# A nanobody against an acyl carrier protein

An acidic protein surface poses a hard chemical problem. Its carboxylates are well solvated, and a binder that covers them must make up for the water it displaces. The site studied here, on an acyl carrier protein from Sphingomonadaceae, mixed aspartates and glutamates with leucines and exposed backbone, across helices and their connecting loops. All structures and outcomes below were computed, and none was measured in an experiment.

Target sequence: MTPADRTRRILREHLGVDAEQLTDDAHLADDLGADSLDPVELALAVEDEFSITVTDDETAACTTVGDWIKLVEGRVG

Starting nanobody: EVQLVESGGGLVQPGGSLRLSCAASGRTDSIYILAWFRQAPGQEREFVAGIKVSNGNTLYADSVRGRFTNSRDNSKNTLYLQMNSLRAEDTAVYYCAARVERSYLGREAEETYDYWGQGTLVTVSS

The two are predicted to dock like this:
């Protein structure tokens, strides 16, 4: 699976949404029902999956599915 | 101190339907996710569906999506699993489970579920 596919799986499994809802421009809070603690938990899941470090500032900047994918893609290599 | 009791299991023909119930009691206000898992003979227990109590978002395993519906009756603290278009491979003991703490692990991670029912057997056979 590509890093983008693995990131979408994490989002799907954590947020409890259908894969069709995980468009790049989907807003985690507004479109996918994320609460204020979900980004912190998603950062931990991403760190665990990819063996990377995600800062609090980077987490706060990720408001869409696309933001999370770009973050991961920029770190894996 | 959450207790979960499943009911509704039984024998059903392929293509048939069955509705499972899970009654939750005790400290039910602490429940974060209510879920169904199942275990077929000789297999590991696998996730079926899970609902986040606060917003109703439901994750389904790929093998049941489109056939099973997870729902909740808030007034009775009861989780339901409506199973349609049943197949022989759906034969299993079905367990209700509750997660009372947040976790960064996804809803399928059975190790994060704190309370489990005793299970109800579903047999799909002609």
């Amino acid at each position: 699976m590509t890093p983008a596919d693995r990131t979408r799986r994490i989002l799907r499994e954590h947020l409890g949404v259908d894969a069709e809802q995980l468009t790049d421009d989907a807003h985690l809070a507004d479109d996918l029902g994320a609460d204020s603690l979900d980004p912190v938990e998603l950062a931990l899941a991403v760190e665990d999956e990819f063996s990377i470090t995600v800062t609090d500032d980077e987490t706060a900047a990720c408001t869409t599915v696309g933001d999370w994918i770009k973050l991961v893609e920029g770190r894996v290599g | 101190e959450v207790q979960l009791v499943e009911s509704g299991g039984g024998l059903v023909q392929p293509g048939g339907s069955l509705r499972l119930s899970c009654a939750a009691s005790g400290r039910t206000d602490s429940i974060y996710i209510l879920a169904w898992f199942r275990q077929a003979p000789g297999q590991e227990r696998e996730f079926v569906a899970g609902i986040k109590v606060s917003n109703g978002n439901t994750l389904y395993a790929d093998s049941v999506r489109g056939r099973f519906t997870n729902s909740r009756d808030n007034s009775k603290n009861t989780l339901y699993l409506q199973m349609n278009s049943l197949r022989a491979e759906d034969t299993a003991v079905y367990y209700c489970a509750a997660r009372v703490e947040r976790s960064y692990l996804g809803r399928e991670a059975e190790e994060t579920y704190d309370y489990w029912g005793q299970g109800t057997l579903v047999t799909v056979s002609s």

Numbering runs sequentially along each chain and follows no antibody scheme. The starting nanobody met the target through CDR2 and CDR3, and served as the first working design. Each mutant was built from, and compared with, the working design of the moment.

## Y32F/L59D/G106Y

In the binder, Y32 (CDR1) grazed target D38 and E41, L59 (CDR2) packed against target R12 and E13, and G106 (CDR3) brushed E13. Together, the mutations yielded a far looser predicted binder, with no reliable pose. An aspartate near E13 or a bulky ring in place of glycine could have been responsible, but their effects were not separated.

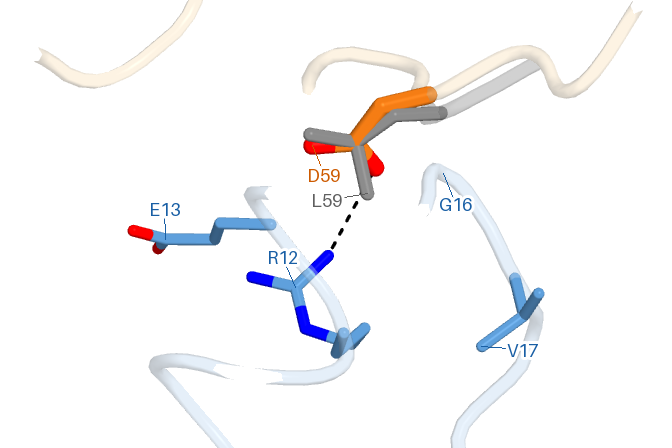
L59D beside target R12, E13, G16 and V17, with the old side chain gray, the new one orange and the target's residues blue. Only one of the repeated predictions is pictured each time, with dashes for its possible hydrogen bonds; the discussion ignores those that don't recur across predictions.

## S103K

Binder S103, in CDR3, lay at the edge of contact with target H14 and E41. The predicted consequence of lysine was a large loss, and the complex could not be modelled with confidence. The serine's faint contacts did not explain this, but a nearby acid was evidently no guarantee that positive charge would help.

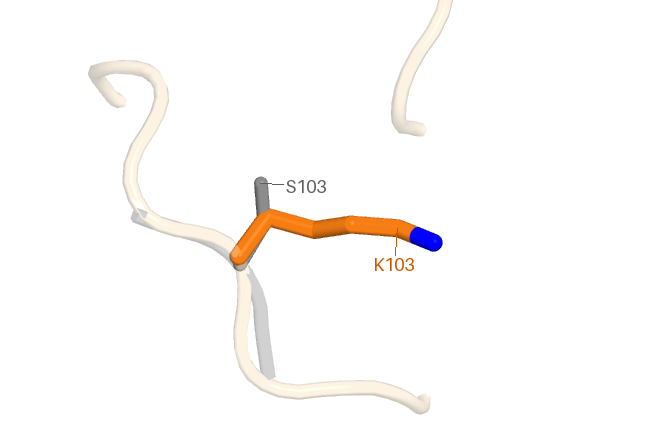
S103K, with no target residue close enough to be drawn.

## N57R

Binder N57, in CDR2, hydrogen-bonded to the backbone of target L15 and L32. Arginine sharply reduced predicted binding and left no trustworthy pose. Backbone groups offer little flexibility, so a long side chain probably could not meet them as the short amide had.

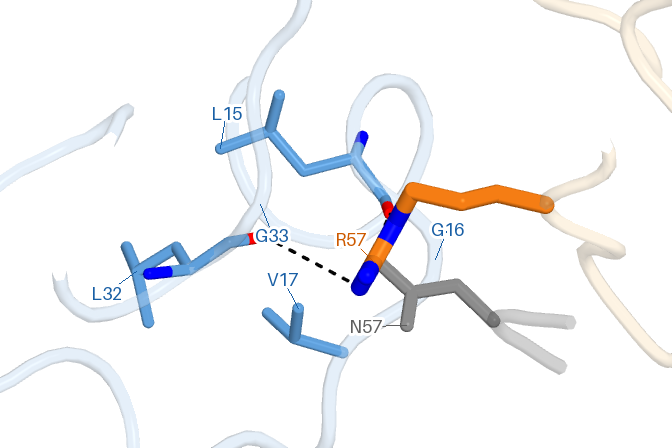
N57R with target L15, G16, V17, L32 and G33.

## K52R

Binder K52, in CDR2, formed salt bridges with target D35 and D38. With arginine, predicted affinity rose, and this mutant became the working design.

R52 kept the salt bridges and added a hydrogen bond to the backbone of target H14, while binder framework residue R65 gained a salt bridge with target D18. A guanidinium group donates hydrogen bonds over a wider span than a lysine amine, which likely let it serve the acids and the backbone at once.

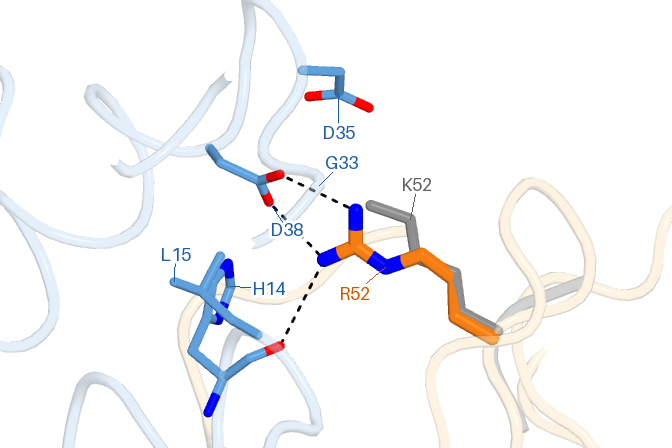
K52R with target H14, L15, G33, D35 and D38.

## R102K/Y104G/L105V

In the binder's CDR3, R102 formed salt bridges with target D35, D38 and E41 and packed against L37 and E41. Binder Y104 rested on target E41, L44, A45 and D48, while L105 just reached target H14. The mutant was predicted to bind much more loosely and had no dependable pose. Losing both the guanidinium and the ring plausibly stripped CDR3 of its hold, though neither could be blamed alone.

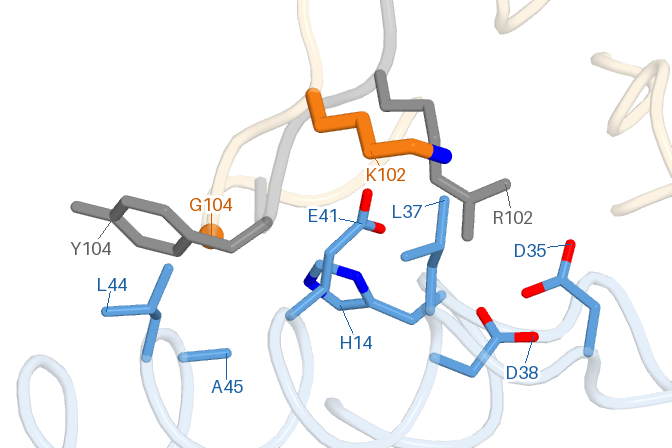
Y104G and R102K with target H14, D35, L37, D38, E41, L44 and A45.

## G106N

Binder G106 made only glancing contact with target E13 and H14. Asparagine brought a predicted loss in complex formation.

N106 still brushed E13, but its surroundings changed. Binder R107 gained a hydrogen bond to the backbone of target E13 and lost the one to L15, and binder R52 lost its salt bridge with target D35. Glycine may have permitted a loop shape that a side chain disturbed.

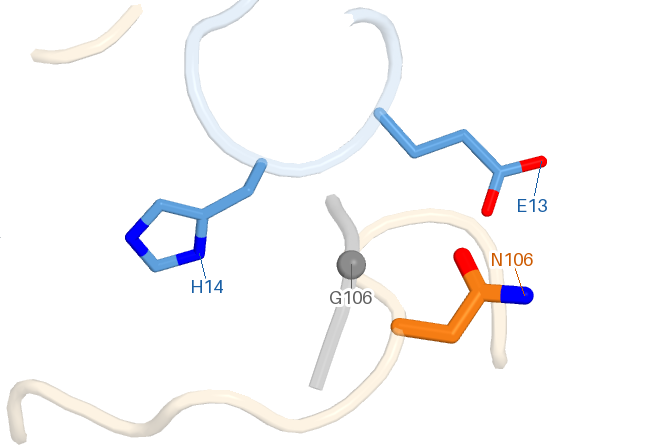
G106N beside target E13 and H14.

## N55G/S103D/L105F

Binder N55, in CDR2, hydrogen-bonded to the backbone of target G33, whereas S103 lightly touched target H14 and E41, and L105 only H14. The combination greatly weakened predicted binding, and no credible pose emerged. It removed a hydrogen-bonding amide, put an acid near E41 and added bulk, any of which might have mattered.

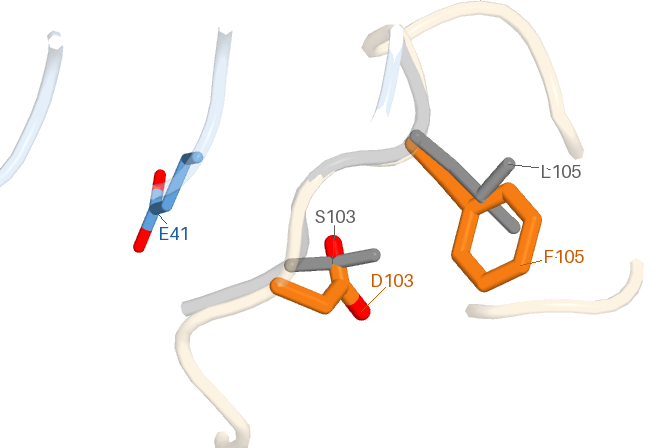
S103D and L105F with target E41.

## R102I

This mutation replaced only the binder arginine that bridged target D35, D38 and E41 and lay against L37. Predicted affinity fell steeply.

I102 packed against target L37 and V40. Binder Y32 now packed on target L37 and E41 and hydrogen-bonded to E41, but the salt bridges from position 102 were gone. Extra packing apparently could not make up for depriving the acid cluster of a countercharge.

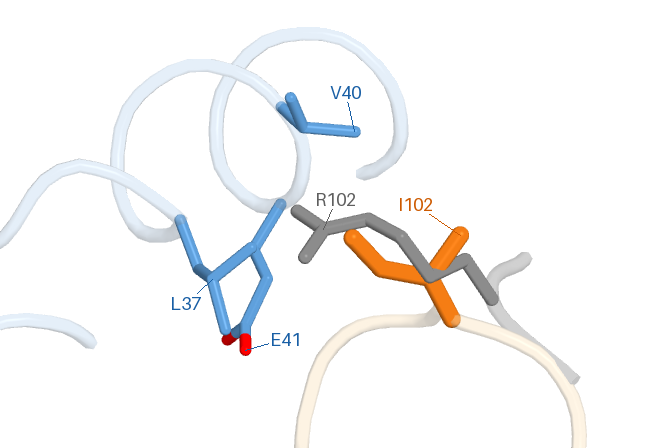
R102I with target L37, V40 and E41, the old binder laid onto the new pose.

## R102H

Histidine was next placed at binder position 102, where arginine faced target D35, L37, D38 and E41. It yielded a far weaker predicted binder that could not be placed reliably. Histidine is shorter and mostly uncharged at neutral pH, so it probably could not span the acids or offset their charge.

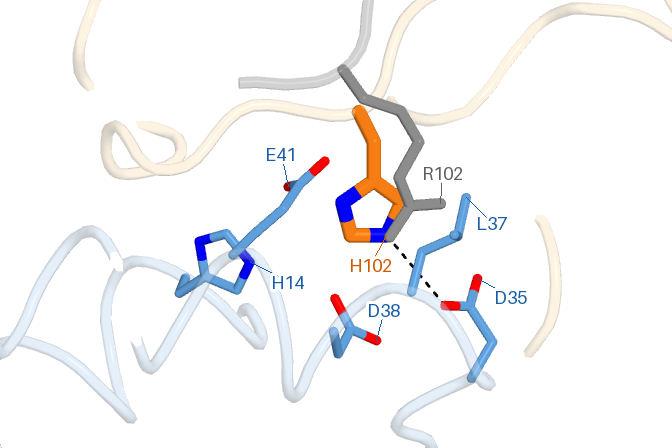
R102H with target H14, D35, L37, D38 and E41.

## N57T/S103Y/Y104F

In the working design, N57 bonded to the backbone of target L15 and L32 and also packed on G16. Binder S103 skimmed target H14 and E41, and Y104 covered target E41, L44, A45 and D48. The predicted result was a heavy loss, with no convincing pose. Threonine may have fallen short of the backbone, or tyrosine may have crowded position 103. The value of the Y104 hydroxyl remained unknown.

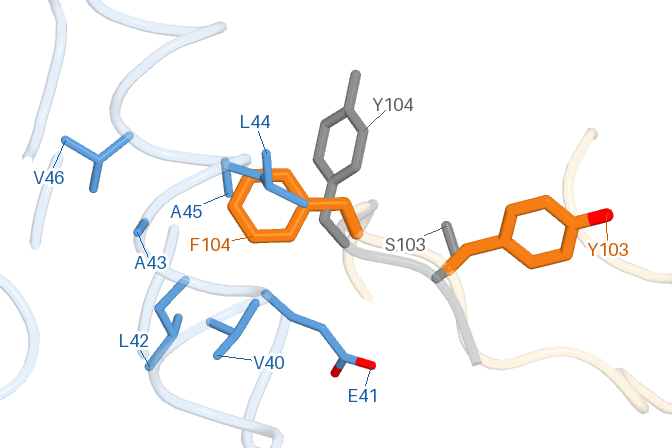
Y104F and S103Y with target V40 through V46, the mutant laid onto the earlier design's pose.

## Y104D

The ring of binder Y104 lay along a target helix, over E41, L44, A45 and D48. Aspartate reduced predicted binding.

D104 still packed against E41 and L44 but no longer reached A45 or D48. The likely cost was a smaller covered surface, together with a negative charge placed among the target's acids.

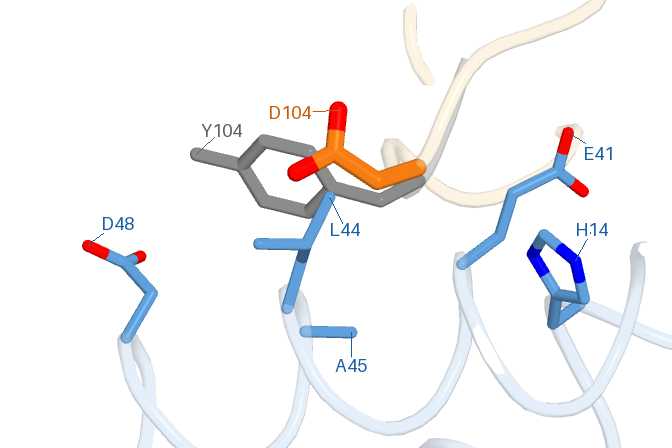
Y104D with target H14, E41, L44, A45 and D48.

## Y32N

Binder Y32 had only marginal contact with target D38 and E41. With asparagine, predicted affinity stayed about level, and the mutation was not kept. N32 made no persistent contact with the target, which suggested that the tyrosine had contributed little.

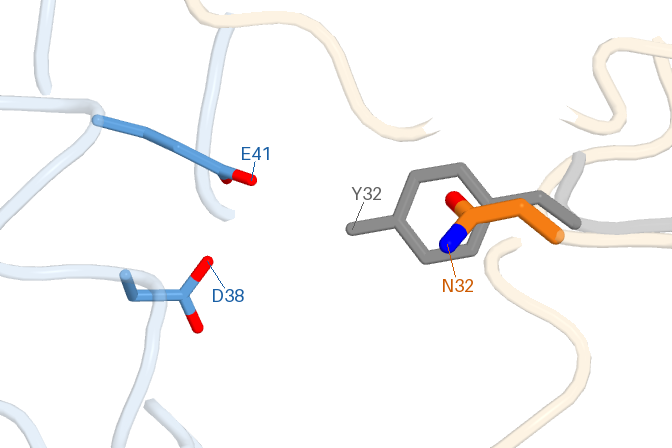
Y32N with target D38 and E41.

## N57Q

Glutamine lengthened binder N57 by one methylene, retaining the amide that bonded to the backbone of target L15 and L32. It gave a looser predicted binder.

Q57 kept the bond to L32 but lost the bond to L15 and the packing on G16. Its binder neighbour T58 also lost a backbone-to-backbone hydrogen bond with target G16. As arginine had suggested, length seemed to matter here, even with the functional group unchanged.

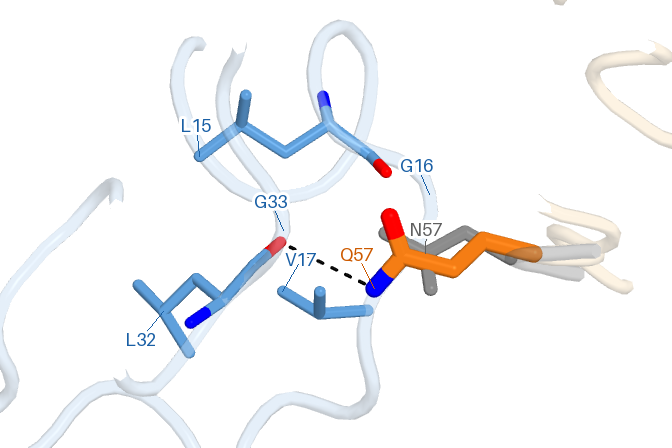
N57Q with target L15, G16, V17, L32 and G33.

## E108L

Binder E108, in CDR3, packed against target E13, bringing like charges close together. Leucine produced a predicted gain, and this mutant, carrying K52R and E108L, became the working design. L108 preserved the packing on E13 without the charge, so relief of repulsion was the likely reason.

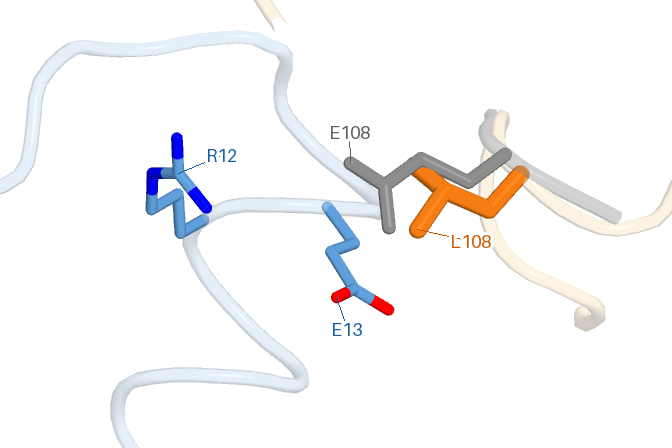
E108L beside target R12 and E13.

## R102H with L108 present

In the new working design, histidine replaced the binder arginine that still bridged target D35, D38 and E41. The mutation severely reduced predicted binding.

This time a pose was obtained, with H102 packed against target L37 and E41 and hydrogen-bonded to E41. It formed no salt bridges. As with isoleucine, filling the space seemed a poor substitute for a far-reaching positive charge.

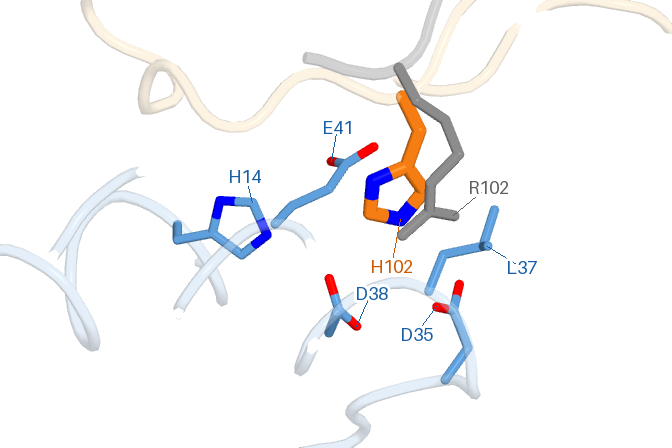
R102H in the L108 background, with target H14, D35, L37, D38 and E41.

## L105K

Binder L105 only brushed target H14. For the lysine mutant, predicted affinity was essentially unchanged, and the working design was retained. K105 brushed H14 in the same way and found no acid to pair with, which probably explained why its charge added nothing.

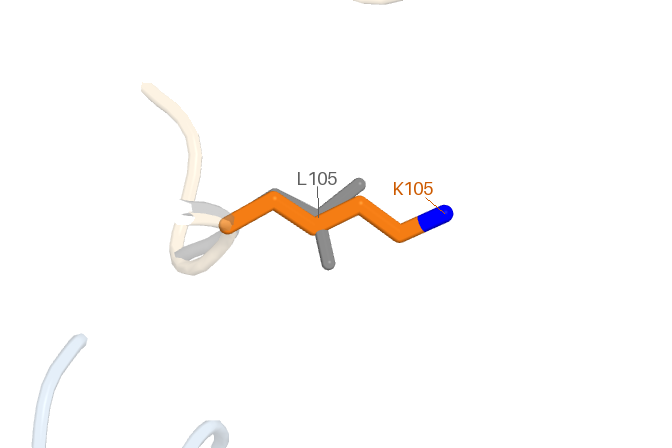
L105K, with no target residue near enough to be drawn.

## Y32K/R107L/L108E

Binder Y32 grazed target D38 and E41, and L108 packed on target E13. Binder R107, in CDR3, made a backbone-to-backbone hydrogen bond with target E13, bonded to the backbone of L15 and packed on G16. The three mutations yielded a tighter predicted binder and were all carried forward.

K32 had no lasting target contact, and the restored E108 again sat close to the like charge of E13. L107 kept the backbone bond to E13 and traded the L15 and G16 contacts for packing on H14. Binder R52 gained packing on target L15, and the backbone of binder Y104 gained a hydrogen bond to H14. A closer fit around H14 may have outweighed the returning repulsion, but no mutation could be credited individually.

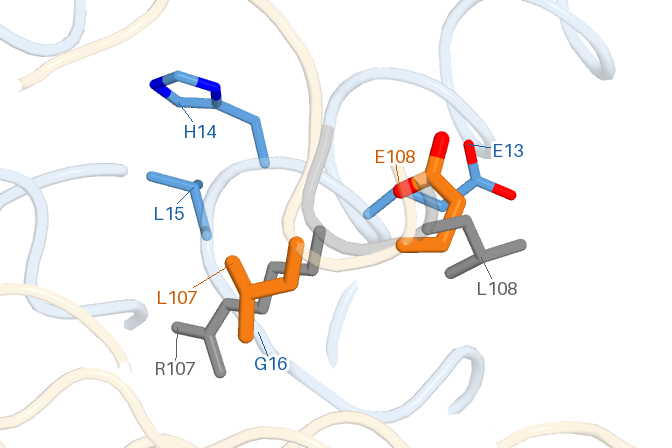
R107L and L108E with target E13, H14, L15 and G16.

## The resulting design

That mutant was the best overall, with a confidently modelled interface and far better predicted binding than the start. It differed from the starting nanobody by Y32K/K52R/R107L.

Final nanobody: EVQLVESGGGLVQPGGSLRLSCAASGRTDSIKILAWFRQAPGQEREFVAGIRVSNGNTLYADSVRGRFTNSRDNSKNTLYLQMNSLRAEDTAVYYCAARVERSYLGLEAEETYDYWGQGTLVTVSS

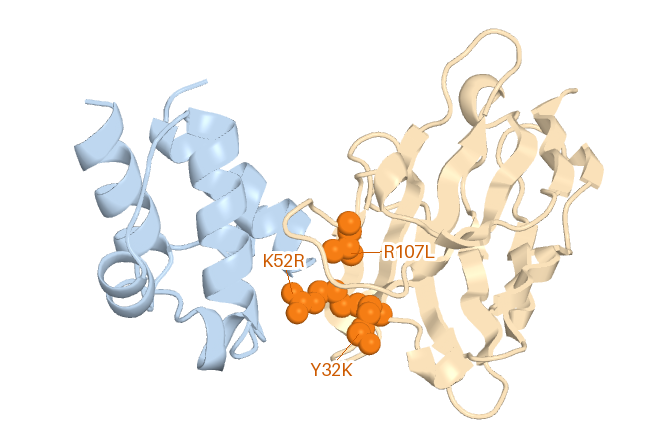
The final complex, with the target pale blue, the binder pale orange and side chains that differ from the start as orange spheres.

## What this target wants from a binder

The predictions favored arginine at binder positions 52 and 102, facing target D35 and D38, with R102 also reaching E41. Along the target's exposed backbone they favored the short amide of N57, accompanied in the final model by N55 and the backbone of T58. They preferred tyrosine to aspartate at 104, over target L44 and A45, and glycine to asparagine at 106.

Near target R12, E13 and H14, the best design used binder L59 and L107, although neither was tested alone. Leucine at 108 helped predicted binding on its own but was never combined with L107.

The predictions argued against replacing R102, lengthening residue 57, or putting an acid at 104. Positions 32 and 105 tolerated some change, but lysine gave no predicted benefit at 105 and was very costly at 103. On this acidic surface, positive charge was most clearly favored where it could reach specific carboxylates.